Client: The target is an RNase H family protein from Lactobacillaceae: MIKLYTDAGINTNQNIAAISYYIDDNENQYEHSENVKSESNHYLEFLALKKALEYLKDKHSNDILLIFTDSKILYDSINKNYAKSFQNILDEIMALLKDYPDYFIKEIRDKQNNHAHMLVHKQIYSKYK

The starting binder is: DEEDEIERKIVKITKRIRKLRQALKNIKERAKEQGSEISAMEKMIMDMIRRRLKKLKKKFRKLFAKMDDQ

Computed backbone of the complex, before any changes:
């Protein structure tokens, strides 16, 4: 069972954006964060999930995938397979999810996504220095 | 308590999903190794497994939505 947490953030004052993901596959933990081109915060949530799934593509175990997001728009879009302004990146995400026939997504609160939040925060803050 | 019961159900459904996925994989691997088509009986079995997986995933999704930590 693979647990995947994603997050994104932007400091609009400094125009610094980042994404993160945290993966727990019951044996190992993997974490990543990177700066990205500044986009809408909603788009960055899709981008974080896309990048996490691209990472898993080369390392996946064909196991049950649990996806945790605090983005209601991302959650709703995946469940409906429809994303008004974000359909192109949603289509890329859905194509990647074909390798995980047993995926499940859950909308969680910010407090429940603390690890991914801290990764984004550290990524943005390190650019300040 | 109720959350312990939900977690037990999720573990049980996870094991069943894995078994059914392995059964599908075994049918596909047999056909590939023998260089033969999947039989009409095997197609029926695969369809039954897929229907079972759909029901189990529906149950999993409902339980997963209830897994709040307070």
């Amino acid at each position: 069972m693979i647990k995947l947490y994603t997050d994104a953030g932007i400091n609009t004052n400094q125009n610094i954006a980042a994404i993160s993901y945290y993966i727990d596959d019951n044996e190992n933990q993997y974490e990543h964060s990177e700066n990205v081109k500044s986009e809408s915060n909603h788009y960055l949530e899709f981008l974080a999930l896309k990048k996490a799934l691209e990472y898993l593509k080369d390392k996946h175990s064909n196991d049950i995938l649990l996806i945790f997001t605090d983005s209601k728009i991302l959650y709703d879009s995946i469940n409906k397979n429809y994303a008004k302004s974000f359909q192109n990146i949603l289509d890329e995400i859905m194509a990647l999810l074909k390798d995980y026939p047993d995926y499940f997504i859950k909308e969680i609160r910010d407090k429940q996504n603390n690890h991914a939040h801290m990764l984004v925060h550290k990524q943005i803050y390190s650019k300040y220095k | 308590d109720e959350e312990d019961e939900i977690e037990r159900k999720i573990v049980k459904i996870t094991k069943r999903i894995r078994k059914l996925r392995q059964a599908l994989k075994n049918i596909k691997e047999r056909a590939k190794e023998q260089g033969s088509e999947i039989s009409a009986m095997e197609k029926m079995i695969m369809d039954m497994i897929r229907r079972r997986l759909k029901k189990l995933k529906k149950k999993f999704r409902k339980l997963f939505a209830k897994m709040d930590d307070q």

Consultant: All structures and binding effects here are model predictions, so experiments might show something different.

Client: What would you expect K57W/R61L/F64W to do to binding? On the binder's second helix, Lys57 bonds to target Asp102 and the Pro101 backbone, Arg61 lies against target Phe104, and Phe64 nestles among target Leu66, Phe68, Phe104, Ile105 and Lys106.

Consultant: Probably weaken it greatly, with no reliable placement on the target. Tryptophan cannot form lysine's salt bridge and may crowd the hydrophobic patch at 64.

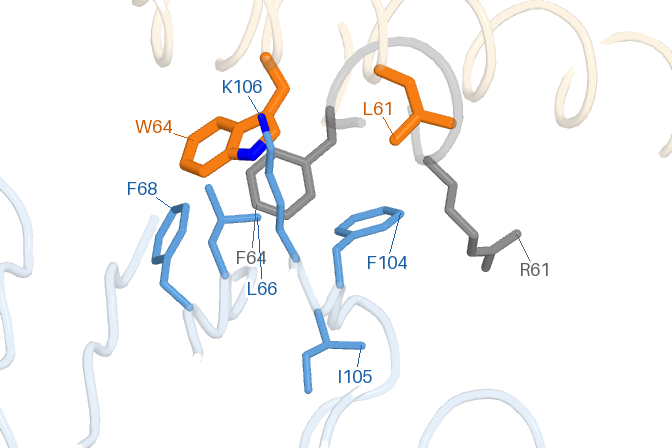
F64W and R61L near target Leu66, Phe68 and Phe104, with old side chains gray, new ones orange and target residues blue. Each close-up shows one of several predicted models, with close polar atoms joined by dashes; the text goes by what most predictions agree on, which may be fewer bonds.

Client: Is R21I/K57R/R61Q an upgrade or a downgrade? Arg21, on the first helix, shares target Asp102 with Lys57, while Arg61 meets target Phe104.

Consultant: A large predicted downgrade, leaving the docking uncertain. Arginine preserves the charge at 57, but isoleucine removes one salt bridge to Asp102, which may matter.

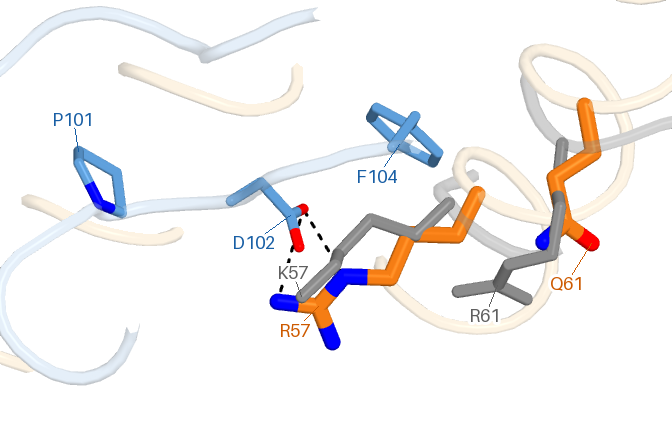
K57R and R61Q beside target Pro101, Asp102 and Phe104.

Client: Suppose I introduce R61I/F64I/D69F. Arg61 and Phe64 flank target Phe104, and Asp69, in the tail, grazes target Gln112. What happens?

Consultant: Predicted binding decreases sharply, and no arrangement is convincing. Isoleucine branches close to the backbone and may fit poorly in either helix position.

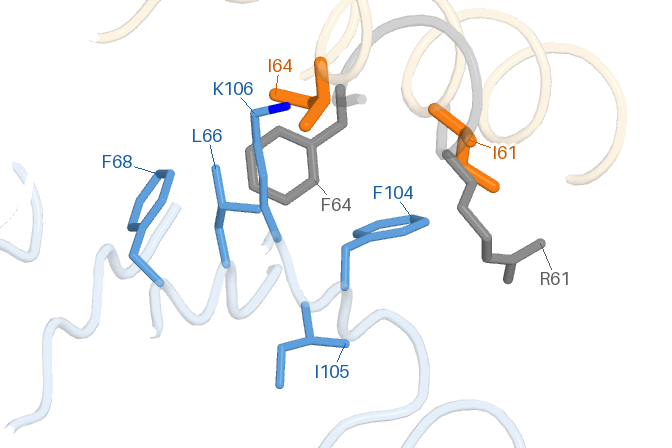
F64I and R61I with target Leu66, Phe68 and Phe104.

Client: What should F60L/A65I/Q70E do? Phe60 covers target Leu66 and Phe104, while Ala65 and Gln70 just brush target Lys106 and Arg109, respectively.

Consultant: Probably weaken binding greatly. Without a dependable complex, the lost aromatic surface and the extra bulk at 65 are only suspects.

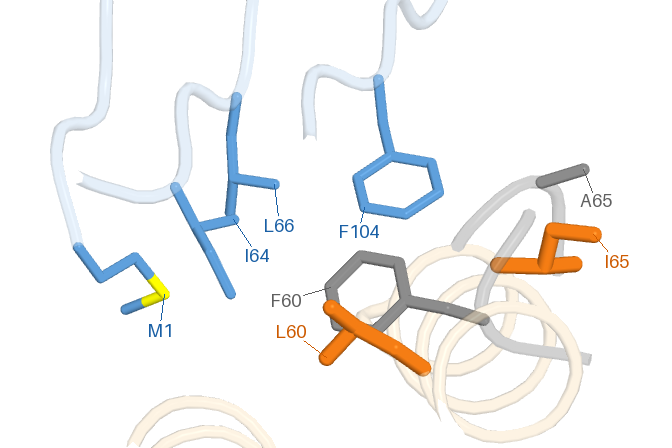
F60L and A65I near target Met1, Ile64, Leu66 and Phe104.

Client: Upgrade or downgrade for T14V/R18A/D69Q? In the first helix, Thr14 rests against target Met1 and Ile64, and Arg18 pairs with target Asp63. Asp69 skims target Gln112.

Consultant: A steep predicted downgrade, with the binder's position unresolved. Alanine gives up a salt bridge, but that alone need not explain the result.

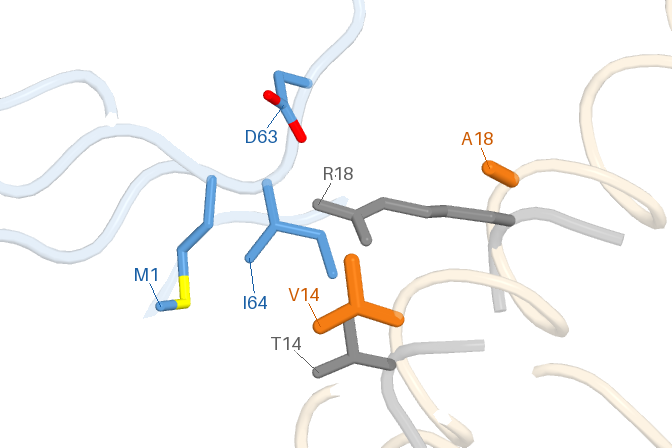
T14V and R18A beside target Met1, Asp63 and Ile64.

Client: What happens with A65L/D68L/Q70Y? Ala65 grazes target Lys106, Asp68 target Lys106 and Gln112, and Gln70 target Arg109.

Consultant: Modelled binding decreases, and the docking becomes unreliable. Greasier side chains may suit these polar neighbors poorly, though such faint contacts explain little.

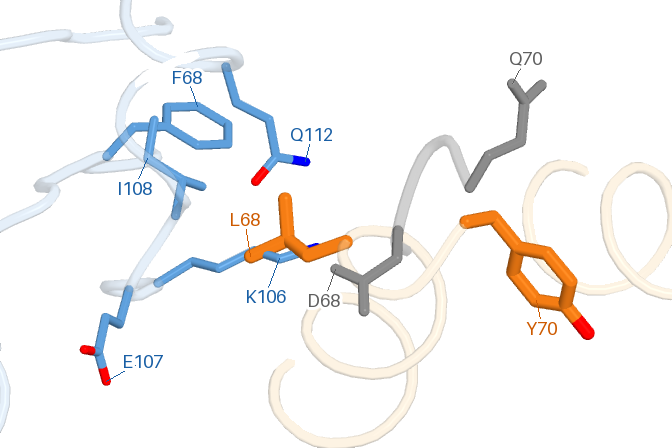
D68L and Q70Y, overlaid on the earlier pose, near target Phe68, Lys106 and Gln112.

Client: What do you expect from I17R/R61L/A65E? Ile17 sits against target Ile64 and Asp102, Arg61 against target Phe104, and Ala65 near target Lys106.

Consultant: Probably weaker binding, with no trustworthy placement. Arginine could in principle pair with Asp102, but position 17 may need isoleucine's compact hydrophobic shape.

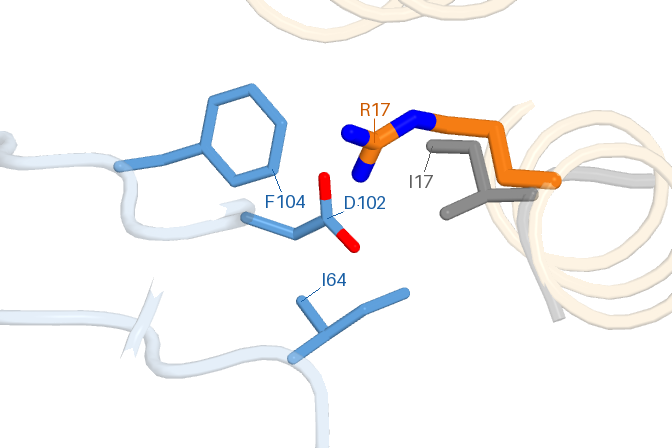
I17R, overlaid on the earlier pose, with target Ile64, Asp102 and Phe104.

Client: Is T14I/R18Q/Q70N an upgrade or a downgrade? Thr14 touches target Met1 and Ile64, Arg18 pairs with target Asp63, and Gln70 brushes target Arg109.

Consultant: Neither; a predicted sideways move, so the start remains the running best. Ile14 and Asn70 keep the old contacts, while Gln18 leans on target Ile64. The Asp63 salt bridge appears dispensable here.

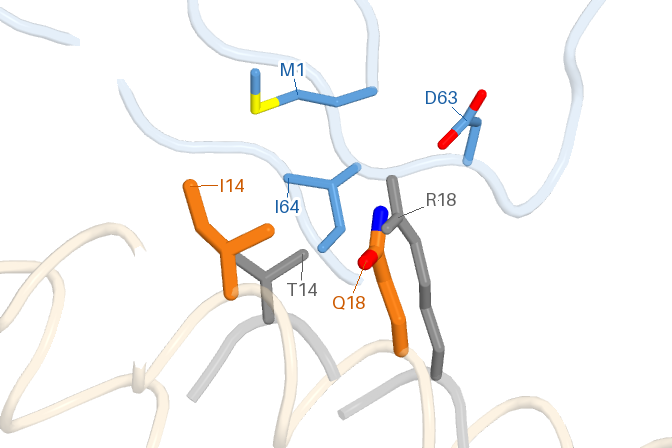
T14I and R18Q beside target Met1, Asp63 and Ile64.

Client: Say I introduce R18L/K66R/Q70E. Arg18 has that bridge to target Asp63, while the tail's Lys66 and Gln70 skim target Lys106 and Arg109. What happens?

Consultant: Predicted binding decreases, without a credible complex. Since the previous round tolerates losing the bridge, the contacts leave this unexplained.

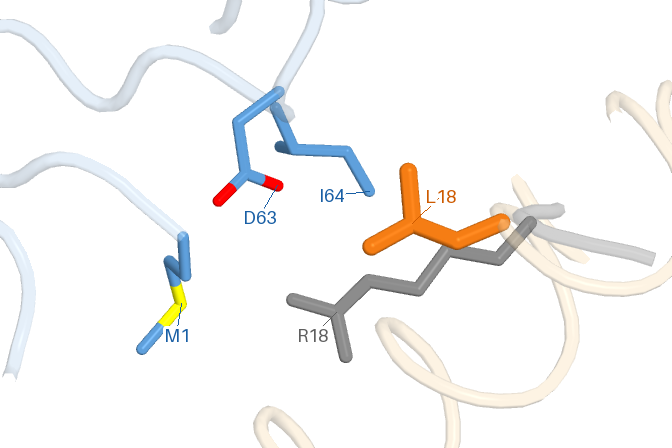
R18L near target Met1, Asp63 and Ile64.

Client: What would K57E/D68E/Q70N do? Lys57 engages target Pro101, Asp102 and Phe104. Asp68 grazes target Lys106 and Gln112, and Gln70 target Arg109.

Consultant: Probably weaken binding greatly, leaving its geometry unsettled. Glutamate at 57 would face Asp102, plausibly turning attraction into repulsion.

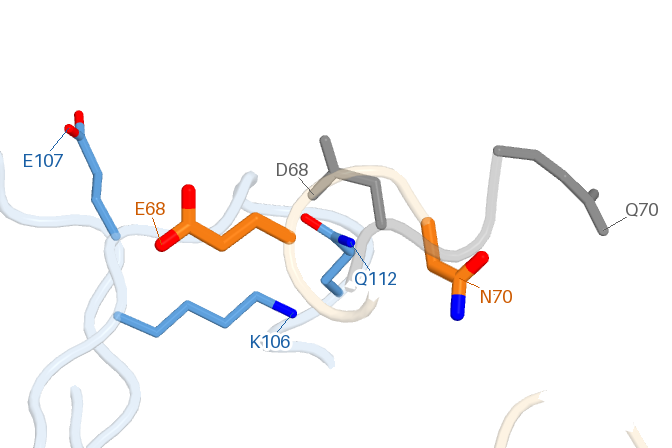
D68E and Q70N with target Lys106, Glu107 and Gln112.

Client: Upgrade or downgrade for R18A/R21Q/D69F? The arginines pair with target Asp63 and Asp102, respectively, and Asp69 brushes target Gln112.

Consultant: A predicted downgrade, with no dependable docking. Removing both positive charges may leave the first helix poorly held against these acidic loop residues.

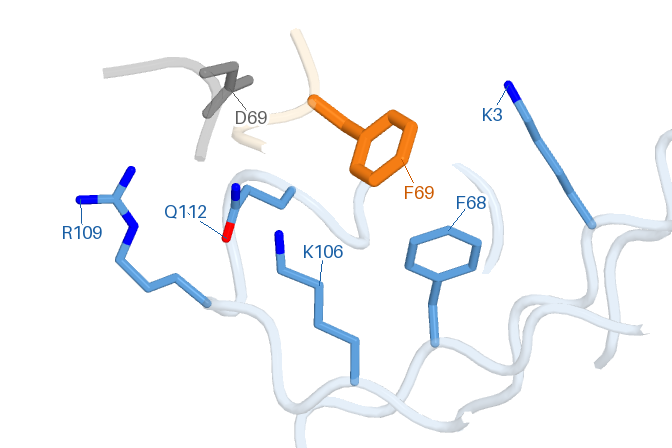
D69F, overlaid on the earlier pose, near target Phe68, Lys106 and Gln112.

Client: What happens with T14V/K57I/F60I? Thr14 meets target Met1 and Ile64, Lys57 bonds to target Pro101 and Asp102, and Phe60 covers target Leu66 and Phe104.

Consultant: Predicted binding stays put, so these are not kept. The binder shifts: Val14 meets target Ile64 and Asp102, Ile60 retains Phe104, and Ile57 only grazes it. Binder Ile17 and Arg18 lose their contacts, perhaps offset by Glu7 pairing with target Lys3, and Glu7 and Ile10 reaching target Met1.

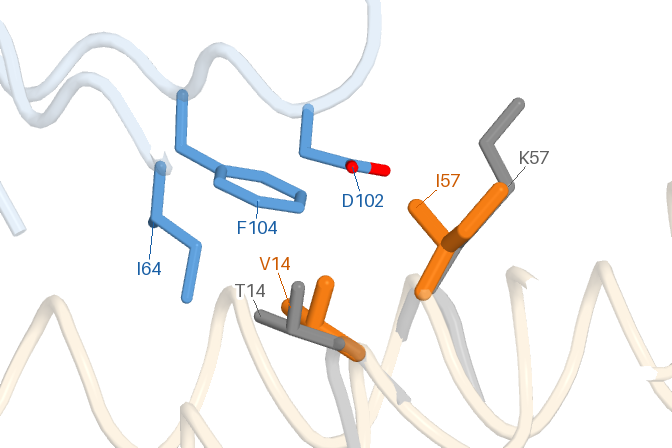
T14V and K57I, with the old binder overlaid on the new pose, near target Ile64, Asp102 and Phe104.

Client: What do you expect from R18A/F64L/D69P? Arg18 pairs with target Asp63, Phe64 fills the patch around target Leu66 and Phe68, and Asp69 skims target Gln112.

Consultant: Probably little change, so the running best stands. Ala18 makes no lasting contact, and Leu64 keeps target Leu66 and Lys106. Pro69 meets target Phe68, Ile108 and Gln112 and hydrogen-bonds through its backbone to target Tyr5. Gains in the tail may balance losses elsewhere.

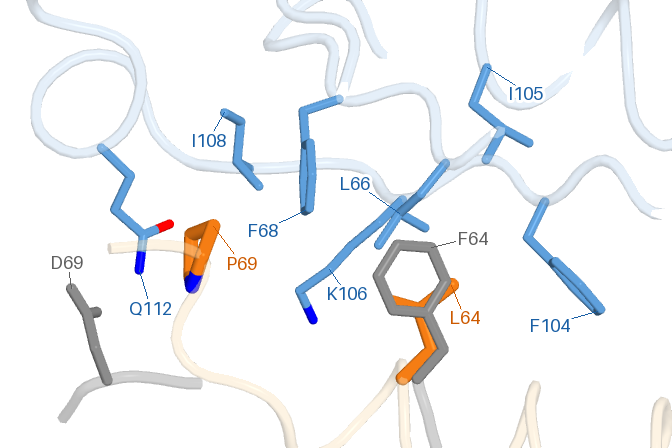
F64L and D69P among target Leu66, Phe68, Lys106, Ile108 and Gln112.

Client: Is I17T/F60Y/Q70V an upgrade or a downgrade? Ile17 contacts target Ile64 and Asp102, Phe60 target Leu66 and Phe104, and Gln70, faintly, target Arg109.

Consultant: A large predicted downgrade, with placement in doubt. Threonine and tyrosine each bring a hydroxyl to largely hydrophobic contacts, where burying it may be costly.

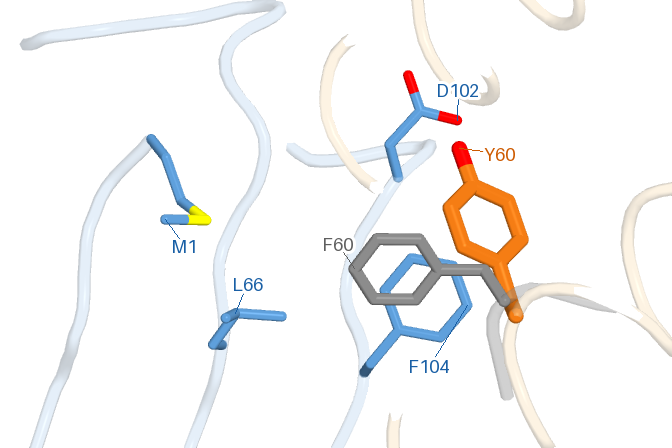
F60Y beside target Met1, Leu66, Asp102 and Phe104.

Client: Suppose I introduce M67D/D69Y/Q70N in the tail. Met67's backbone bonds to target Lys106, while Asp69 and Gln70 brush target Gln112 and Arg109. What happens?

Consultant: Predicted binding increases, making this the running best. Asp67 only skims the target, but binder Lys66 and Tyr69 form backbone hydrogen bonds to Lys106. Tyr69 also lies against target Leu66, and Asn70 bonds to target Tyr5 and touches target Phe68. The tail seems better anchored on the strands, though no single replacement can take the credit.

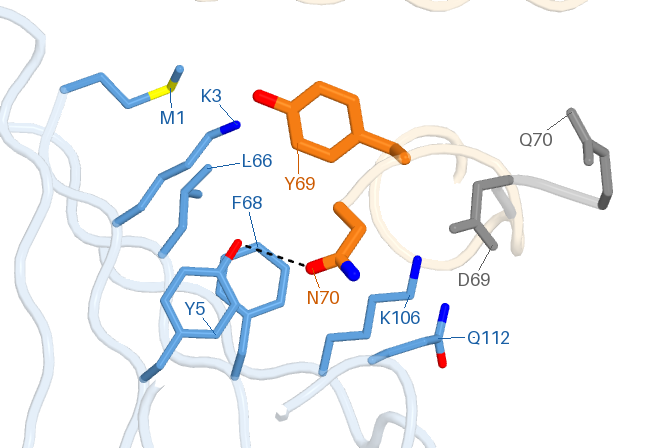
D69Y and Q70N, with the old binder overlaid on the new pose, near target Tyr5, Leu66, Phe68 and Lys106.

Client: On that design, what would I10L/K25R/F64L do? Ile10 and Lys25, in the first helix, have no lasting target contact. Phe64 occupies the patch around target Leu66, Phe68 and Phe104.

Consultant: Probably strengthen binding greatly, and all three are carried forward. Leu10 still makes no steady contact, and Arg25 grazes target Asn62. Leu64 holds target Leu66, Phe68 and Lys106. Binder Tyr69 gains target Phe68, Phe60 gains target Met1, and Glu7 pairs with target Lys3. The smaller leucine may let its neighbors settle closer, but the earlier F64L combination is neutral, so context probably matters.

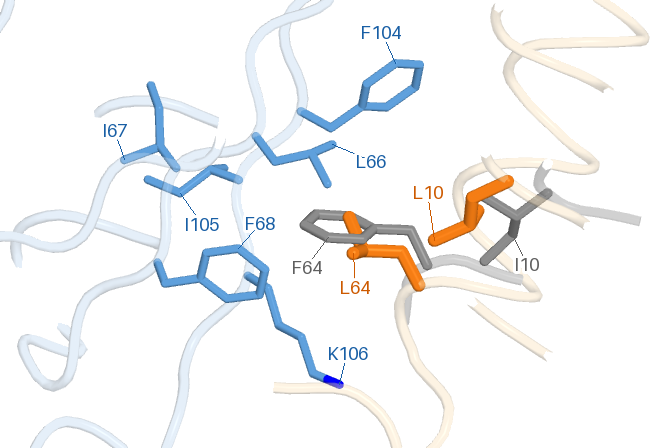
F64L and I10L with target Leu66, Phe68, Phe104 and Lys106.

Client: From there, is I17M/D68E/Y69P an upgrade or a downgrade? Ile17 meets target Ile64 and Asp102, and Asp68 has no steady partner. Tyr69 covers target Leu66 and Phe68 and bonds to target Lys106.

Consultant: A large predicted downgrade, so none is kept. Met17 adds target Phe104, Glu68 and Asp67 engage target Lys106, and Pro69 touches target Arg109. However, the backbone bonds from binder 66 and 69 to Lys106 vanish, as do Lys57's bond to target Pro101 and Leu64's contact with target Phe68. Proline lacks both an aromatic ring and a backbone NH, so although tolerated in an earlier combination, it may disrupt this tail arrangement.

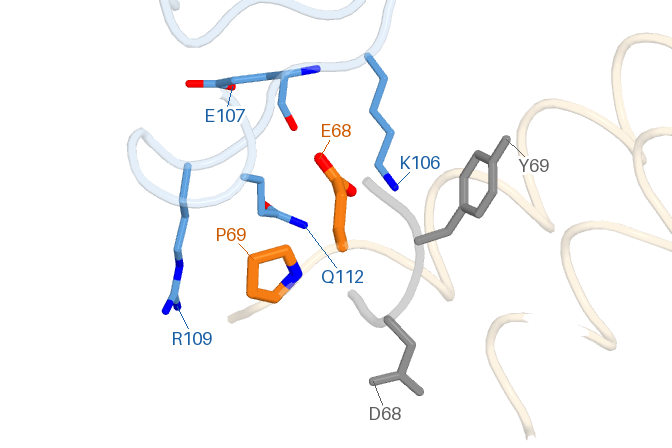
Y69P and D68E, with the old binder overlaid on the new pose, near target Lys106, Arg109 and Gln112.

Client: Which design is best overall, and what does this target want?

Consultant: The one carrying I10L/K25R/F64L/M67D/D69Y/Q70N, with a confidently modelled interface and far better predicted binding than the start: DEEDEIERKLVKITKRIRKLRQALRNIKERAKEQGSEISAMEKMIMDMIRRRLKKLKKKFRKLLAKDDYN

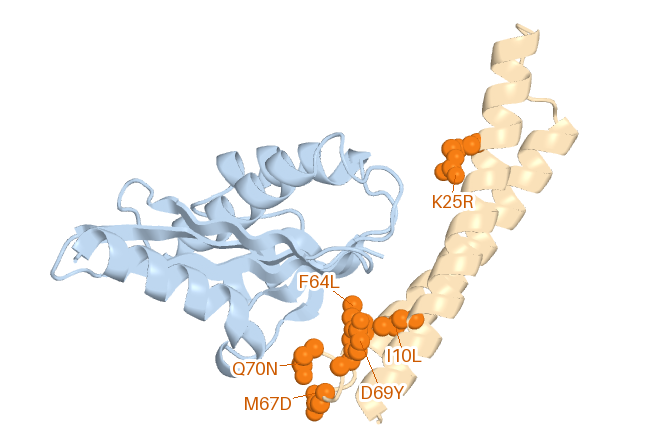
The final complex, with the target pale blue, the binder pale orange and side chains that differ from the start as orange spheres.

Consultant: The predictions favor hydrophobic cover for the target's strands, with binder Phe60 on target Met1, Ile64 and Phe104, and binder Leu64 and Tyr69 on target Leu66 and Phe68. Backbone hydrogen bonds from binder 64, 66 and 69 hold target Lys106, while the small, polar Asn70 reaches target Tyr5 and Gln112.

Around that core, they favor positive side chains at 21 and 57 for target Asp102, Glu7 for target Lys3, isoleucine at 17 against target Ile64, and the long arginine at 61 against target Phe104. Positions 14 and 18 appear more forgiving.

They disfavor combinations that put an acid at 57, a hydroxyl at 17 or 60, tryptophan or isoleucine at 64, larger residues at 65, or proline in place of Tyr69. Every round changes several residues together, so each individual preference remains an inference.